# Side chains at the interface of a minibinder and an eL8-family protein

The target is a ribosomal protein eL8/eL30/eS12/Gadd45 domain-containing protein from Bacillota.

Target sequence: MNRNWLNFLGLALSAGAVLTGEQLVVQAVQNKKVYLVIVAEDTGENTYKKVTDKCKFYNIPCIQKAQSDELGHALGKDFRKVVGITDPNFAKALVKKMDA

Starting binder sequence: DKNTFKFKNSKGDEVEIIPEKEEEEIDEENNFFTVTFRITASLEGQEKETIDYETRQPLEYRDEIAILVEIGDEYYLFKIDKDGNQKLIYQEQ

Modelled complex:
Amino acid sequence: MNRNWLNFLGLALSAGAVLTGEQLVVQAVQNKKVYLVIVAEDTGENTYKKVTDKCKFYNIPCIQKAQSDELGHALGKDFRKVVGITDPNFAKALVKKMDA
Amino acid sequence: DKNTFKFKNSKGDEVEIIPEKEEEEIDEENNFFTVTFRITASLEGQEKETIDYETRQPLEYRDEIAILVEIGDEYYLFKIDKDGNQKLIYQEQ
């Protein structure tokens, strides 16, 4: 099984291309400072709607994928539900690897 | 040459990458900077390609810039310090 994209998310973190946390990511969406938002599959309905509505409004790609413990583990944390990618090259690469 | 990075990939093919930093723009309000490179890359047995490359990074990473490039459908991650020294951090297998 190709889990390439979760490992690649960890690389993106090491390069300074990752923001985490609903409030910081939403602020970055509003300022158009993120190129991709990832929302965990186990995110609550209110958070999911808030984040996806903001992404739609500002034309930022938003993908729901992975459990929050999987995202957390990739980022050296316990759990993460909302993740933003702030570099266009990493965002493009992550989308490609998610589709693979 | 400090600006030339040559190595063998996981398939044994020789890869050469020459990143040339062109421009840097600081966004103090958002705590980021944008760096533009002209990157010349070649894979063994193929013609060189030159592309304009833009990356955006937090200001705290200003002394070590991360460059993610795709060559032959494989990704390579380098870091370039302020003196132009290059270090390969990741290559896809």
């Amino acid at each position: 099984m190709n889990r390439n994209w979760l490992n690649f998310l960890g690389l993106a973190l090491s390069a300074g291309a990752v923001l985490t946390g609903e409030q910081l990511v939403v602020q970055a969406v509003q300022n158009k400072k993120v190129y991709l938002v990832i929302v965990a599959e186990d995110t609550g309905e209110n958070t999911y709607k808030k984040v996806t509505d903001k992404c739609k409004f500002y034309n930022i790609p938003c993908i729901q994928k992975a459990q929050s413990d999987e995202l957390g583990h990739a980022l050296g944390k316990d759990f993460r539900k909302v993740v933003g990618i702030t570099d266009p090259n990493f965002a493009k690469a992550l989308v490609k690897k998610m589709d693979a | 040459d400090k600006n030339t990075f040559k190595f063998k990939n996981s398939k044994g093919d020789e890869v050469e990458i020459i990143p040339e930093k062109e421009e840097e723009e600081i966004d103090e309000e958002n705590n980021f900077f944008t760096v533009t490179f002209r990157i010349t890359a070649s894979l063994e047995g193929q013609e060189k390609e030159t592309i304009d490359y833009e990356t955006r990074q937090p200001l705290e990473y200003r002394d070590e810039i991360a460059i993610l490039v795709e060559i032959g459908d494989e990704y390579y991650l380098f870091k370039i310090d302020k003196d132009g020294n290059q270090k390969l951090i990741y290559q896809e297998q």

All structures and changes in binding described here are computed predictions, not measurements.

## The sheet facing target Phe8 and Phe90

The first mutant makes two replacements in the binder, L68I in strand 5 and Y90L in strand 7, and is expected to hurt binding. Ile68 meets target Phe8, Asn89 and Phe90 as leucine does, while Leu90 keeps the tyrosine's partners, target Phe8 and Leu11. The contacts do not explain the setback, though side-chain shape may matter. The starting design remains the incumbent, the best design so far and the one on which the next mutant is built.

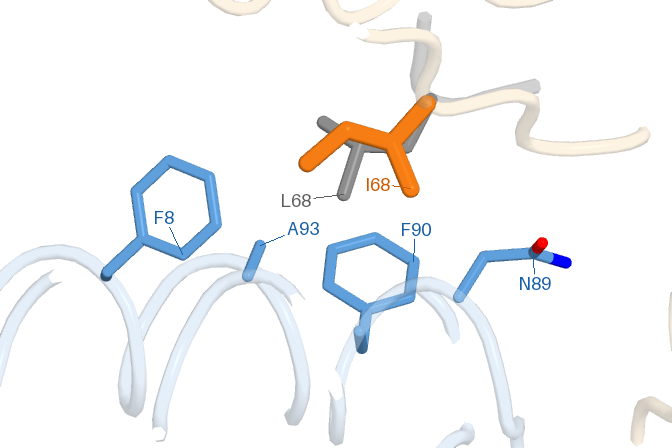
Binder replacement L68I beside target Phe8, Asn89, Phe90 and Ala93, with the old side chain gray, the new one orange and target residues blue. Each close-up shows one of several predicted models, with close polar atoms joined by dashes; the text follows the consensus of the predictions, so the two can differ.

On its own, L68R is expected to hurt badly. The binder's leucine lies against target Phe8, Asn89 and Phe90, but with arginine the complex can no longer be modelled reliably. A likely reason is the cost of taking a charge out of water and setting it among aromatic rings.

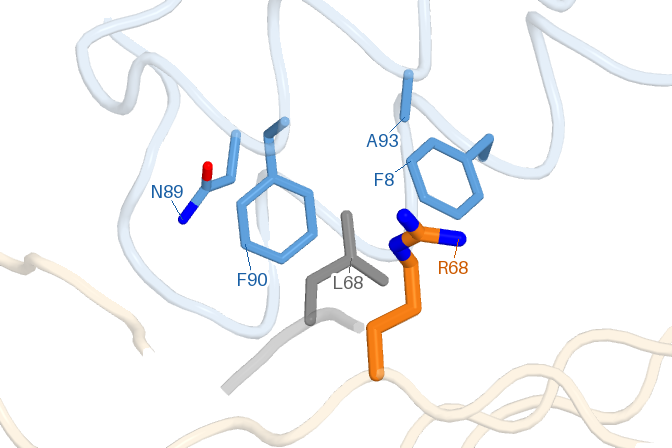
L68R with target Phe8, Asn89, Phe90 and Ala93.

E92W, in a binder loop, is expected to hurt. Glu92 forms a salt bridge with target Lys97, which tryptophan trades for packing against that lysine and target Phe8. Binder Tyr75 and Tyr90 both lose touch with Phe8, so the new ring seems to compete for a surface that is already covered.

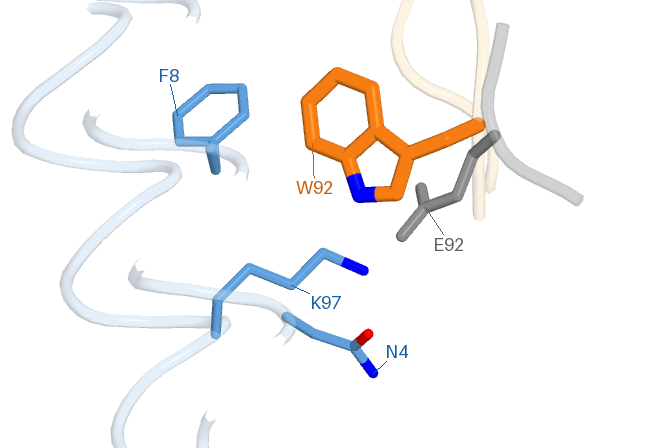
E92W near target Asn4, Phe8 and Lys97.

Combining Y53L, K79T and Y90L, in strands 4, 6 and 7, is expected to hurt. Leu53 only grazes target Asn89, to which tyrosine makes a hydrogen bond. Thr79 loses the lysine's bond to the backbone of target Ser14, and Leu90 keeps target Leu11 but not Phe8. Binder Thr55 also releases target Asp87. New hydrogen bonds from binder Gln57 and Gln93 apparently fail to compensate, and no single replacement can be blamed.

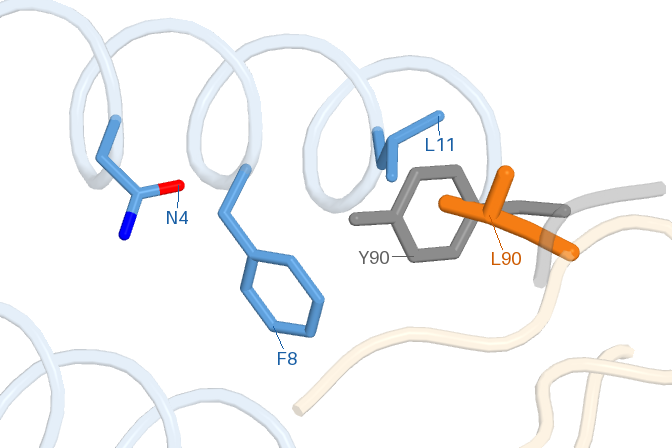
Y90L near target Asn4, Phe8 and Leu11.

The single replacement L68M is expected to hurt. Methionine retains target Phe8, Asn89 and Phe90 and adds a backbone hydrogen bond to Asn89. Other polar contacts appear too, but binder Tyr53 and Glu54 lose their bonds to Asn89, and binder Tyr75 leaves Phe8. Being hydrophobic seems insufficient here, and leucine's shape may suit its neighbours better.

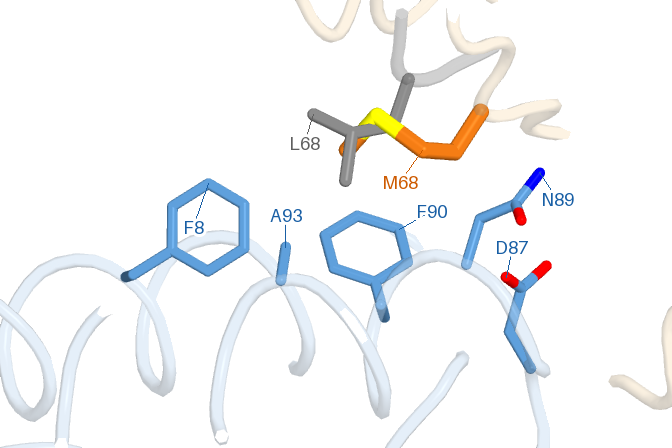
L68M among target Phe8, Asp87, Asn89, Phe90 and Ala93.

## Around target Ala15 and Gly16

Y61H changes a binder loop and is expected to help. Tyrosine rests against target Ala15 and Gly16, whereas the smaller histidine touches only Ala15. Elsewhere, binder Asp73 gains a salt bridge with target Lys96. The local contacts offer no clear reason for the benefit, which may come from a small shift in how the binder sits. This mutant becomes the incumbent.

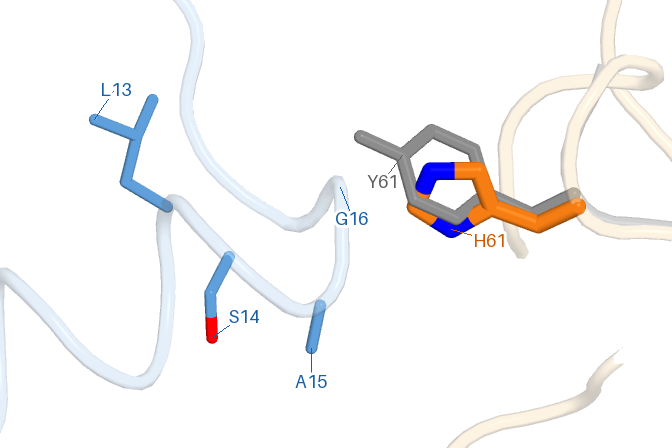
Y61H beside target Leu13, Ser14, Ala15 and Gly16.

Together, P58A, Y75K and Y90F, in strands 4, 6 and 7, are expected to hurt severely. In the incumbent, Pro58 touches target Gly16, Tyr75 spans target Phe8, Ala93 and Lys97, and Tyr90 covers target Phe8 and Leu11. The mutant has no dependable placement on the target. Putting a lysine near target Lys97 is a plausible cause, although the other replacements may contribute.

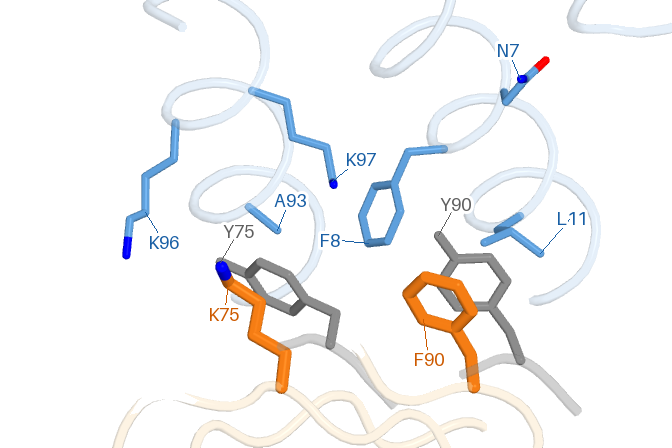
Y75K and Y90F with target Phe8, Leu11, Ala93, Lys96 and Lys97.

## Strand 4 and target Asn89

E54V in strand 4, paired with I89V in strand 7, is expected to leave binding about the same. Binder residue 54 bonds to target Asn89 through its backbone, which valine can do as well as glutamate. Binder residue 89 has no lasting contact in either form. Although binder Arg56 gains a backbone hydrogen bond to target Asp87, the pair is not kept.

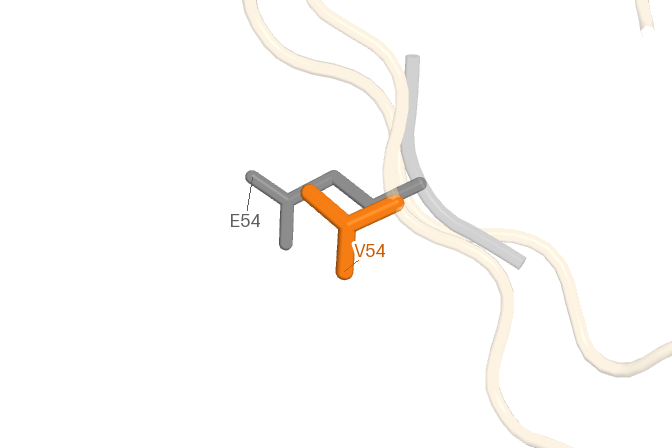
E54V, with no target residue close enough to be drawn.

A mutant carrying Y53D, R56N and L68Y is expected to hurt greatly. It alters the binder's Tyr53, bonded to target Asn89, its Arg56, alongside target Lys33, and its Leu68, against target Phe8 and Phe90. No trustworthy bound arrangement emerges. The earlier results at position 68 make the bulky tyrosine a suspect, but its effect is not isolated.

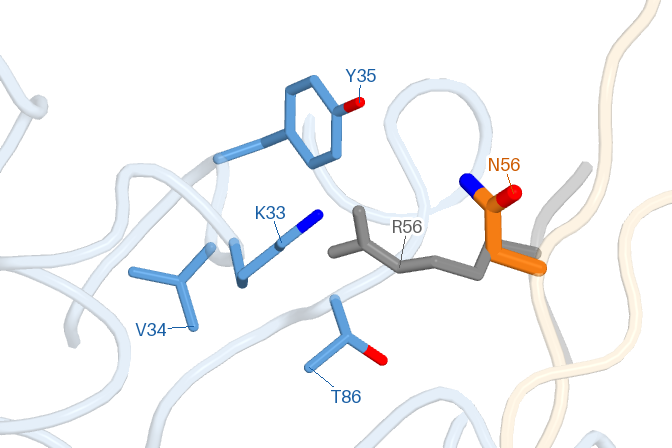
R56N, laid onto the earlier design's pose, near target Lys33, Val34, Tyr35 and Thr86.

## The target's helical face and its lysines

E70L in strand 5, D73G in a loop and L77A in strand 6 are jointly expected to hurt. Binder Glu70 and Asp73 each form a salt bridge with target Lys96, which neither leucine nor glycine can do. Ala77 gives up the leucine's contact with target Phe90 and merely brushes Leu11, while binder Tyr75 loses target Phe8 and Lys97. Lost charge pairing and thinner hydrophobic cover could each account for the result.

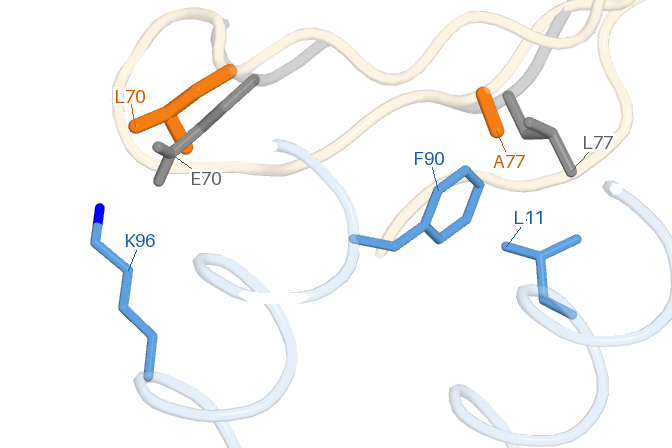
L77A and E70L with target Leu11, Phe90 and Lys96.

With Y53E, L77F and E92I, the change is expected to hurt a great deal. The original residues provide a hydrogen bond to target Asn89, packing against target Phe90 and a salt bridge to target Lys97, respectively. The mutant's position is too uncertain for new contacts to be read. Crowding by the new ring and loss of the polar partnerships are both possible causes.

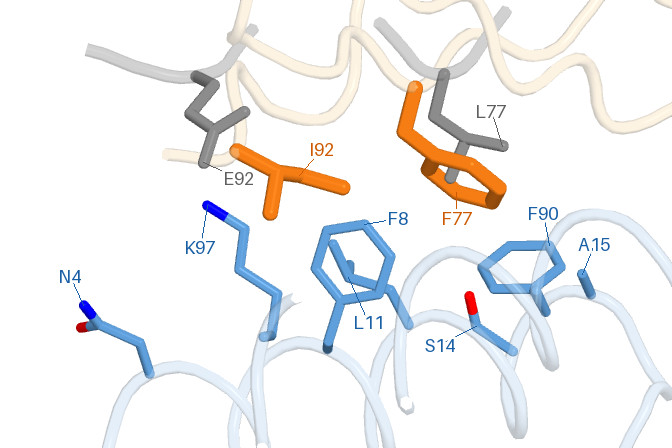
L77F and E92I with target Phe8, Leu11, Ala15, Phe90 and Lys97.

Pairing L68K with Y75F is expected to hurt sharply. Binder Leu68 and Tyr75 share target Phe8 in the incumbent, and the mutant yields no credible complex. Y75F removes only a hydroxyl, while L68K puts a positive charge where arginine alone is very damaging, so the lysine is the likelier cause.

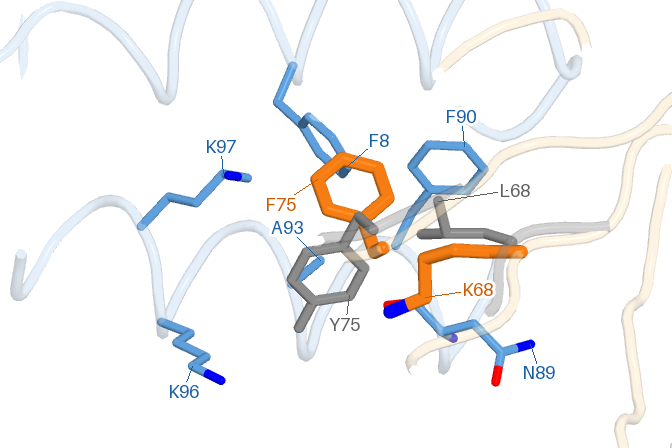
Y75F and L68K, laid onto the earlier design's pose, with target Phe8, Asn89, Phe90, Ala93 and Lys97.

The set Y53W, L77E and K79A is expected to hurt. Trp53 preserves the tyrosine's hydrogen bond and packing with target Asn89, and Ala79 gives up only what is by now a faint contact with target Ser14. Glu77, however, just skims target Leu11, Ala15 and Phe90, where leucine sits against Phe90. A carboxylate on this nonpolar surface is probably the main liability.

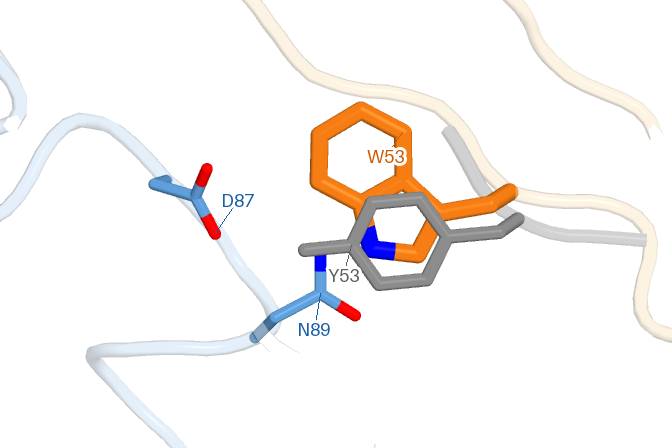
Y53W beside target Asp87 and Asn89.

## The target loops at Lys33 and Thr86

E54V, R56Q and Y90W together are expected to help greatly. Arg56 holds a positive charge close to target Lys33. Neutral Gln56 keeps the hydrogen bond to that lysine's backbone, adds one to the backbone of target Thr86, and bonds through its own backbone to target Asp87. Binder Asn30 also engages target Asn31 and Lys33, although binder His61 and Tyr75 let go of target Ala15 and Phe8, respectively.

Val54 retains the backbone bond to target Asn89, and Trp90 offers target Phe8 and Leu11 a broader ring. E54V looks neutral in its earlier pairing, so relief of repulsion at 56 and fuller packing at 90 are the likelier explanations, but they cannot be separated. All three replacements enter the incumbent.

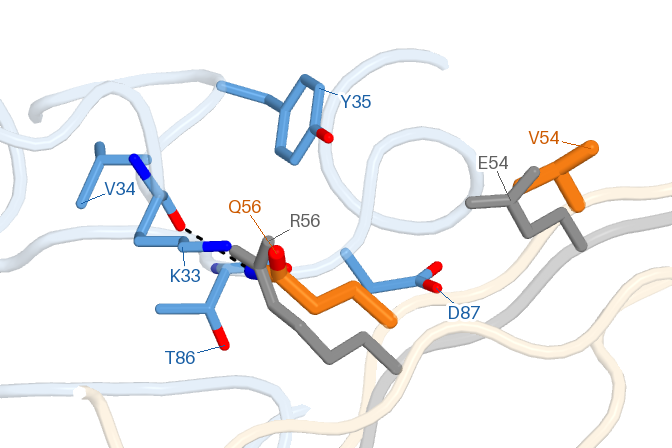
R56Q and E54V with target Lys33, Val34, Tyr35, Thr86 and Asp87.

F32L in strand 3, made with Q56K, is expected to hurt badly. Phe32 lies against target Lys33 and Thr86, whereas leucine hardly reaches Lys33. Lys56 loses the glutamine's hydrogen bonds, and binder Asn30 disengages. The result fits the idea that positive charge is unwelcome beside target Lys33, though the missing aromatic ring may matter as much.

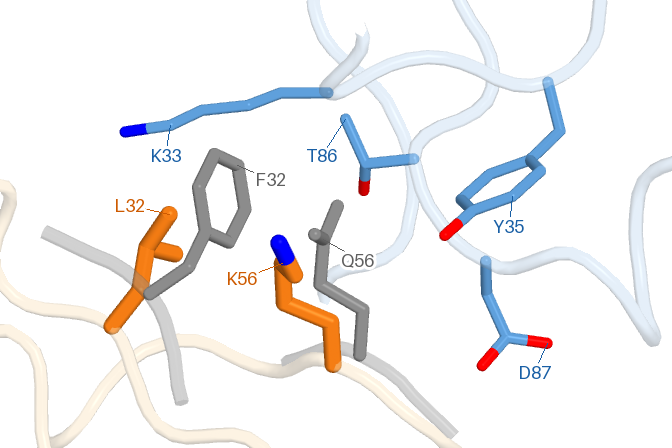
Q56K and F32L with target Lys33, Tyr35, Thr86 and Asp87.

## Target Ala15, Tyr35 and the binder's outer surface

A66P in strand 5 and Q91E in strand 7 are expected to help. Proline touches target Ala15 as alanine does, and residue 91 has no stable target partner before or after. Binder Gln56 now reaches target Tyr35 and binder Tyr75 regains target Phe8, while binder Pro58 leaves target Gly16. Proline often disrupts strands, but here its rigidity may adjust the fit. The added negative charge might also suit the target's lysines. Both replacements are carried forward.

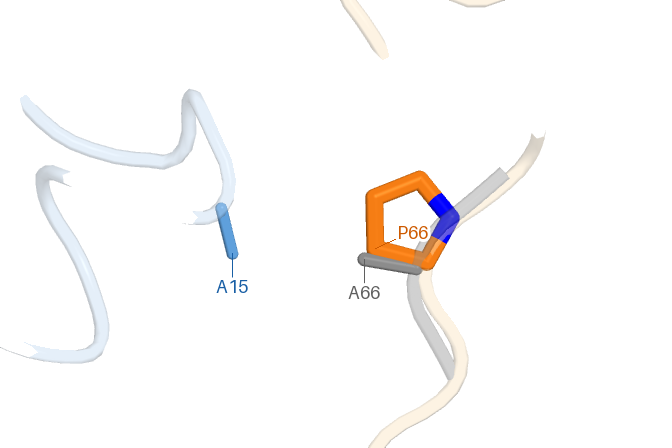
A66P beside target Ala15.

Making Y53Q and Q56N in strand 4 is expected to hurt. Gln53 still forms a hydrogen bond with target Asn89 but lacks the ring's packing. Asn56 bonds to target Thr86 yet loses Lys33, Tyr35 and Asp87, and binder Asn30 loses its bond to target Asn31. Asparagine is one methylene shorter than glutamine, which suggests that reach matters, though either replacement could be responsible.

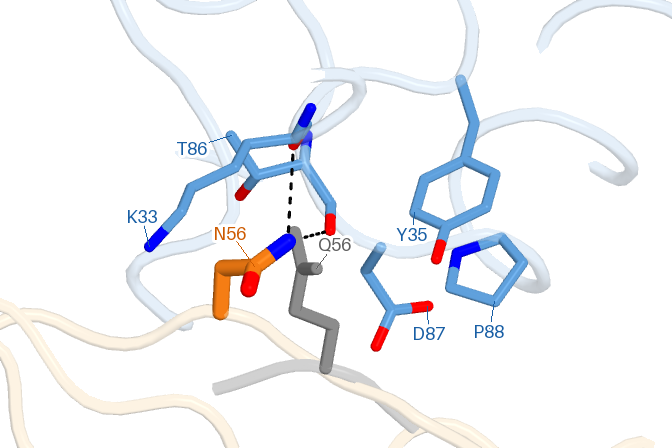
Q56N with target Lys33, Tyr35, Thr86, Asp87 and Pro88.

S10K in a loop and D13K in strand 2 are expected to make little difference. Neither binder position keeps contact with the target, before or after, so the added positive charge is presumably too remote to matter. The incumbent stands.

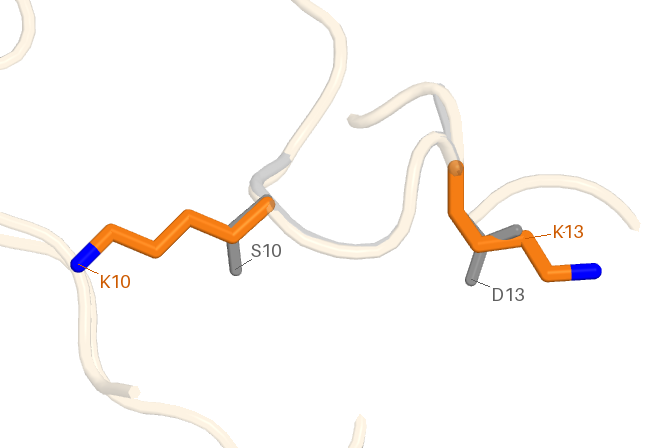
S10K and D13K, with no target residue close enough to be drawn.

## What the target wants from a binder

The best design carries E54V, R56Q, Y61H, A66P, Y90W and Q91E. It is predicted to bind far better than the starting design, and its interface is modelled with confidence.

Final binder sequence: DKNTFKFKNSKGDEVEIIPEKEEEEIDEENNFFTVTFRITASLEGQEKETIDYVTQQPLEHRDEIPILVEIGDEYYLFKIDKDGNQKLIWEEQ

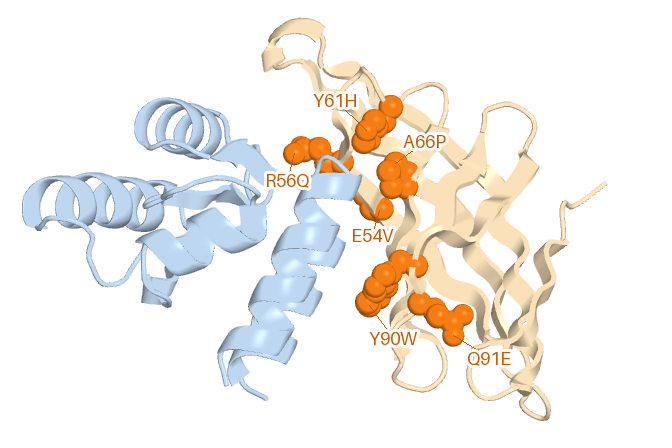
The whole final complex, with the target pale blue, the binder pale orange and side chains that differ from the start as orange spheres.

The predictions favor well-fitted hydrophobic cover over target Phe8, Leu11 and Phe90, supplied by binder Leu68, Tyr75, Leu77 and Trp90. The evidence is clearest at position 68, where leucine outperforms methionine and far outperforms arginine. Beside this patch, they favor acidic binder residues at 70 and 92 to pair with target Lys96 and Lys97.

Along strand 4, the favored pattern is an aromatic residue at 53 that can hydrogen-bond to target Asn89, a backbone bond from 54 to the same residue, and Thr55 bonded to target Asp87. Binder position 56 appears best as a neutral amide with glutamine's reach, with binder Asp27, Asn30 and Phe32 also gathered around target Lys33. Near target Ala15, histidine is preferred to tyrosine at binder position 61, and proline is accommodated at 66.

The predictions argue against charge at binder positions 68 and 77, positive residues facing the target's lysines, and trading a salt bridge or a well-placed ring for a side chain that fills its role only partly. Much of this evidence comes from combined replacements, so it supports the overall pattern more firmly than any one choice.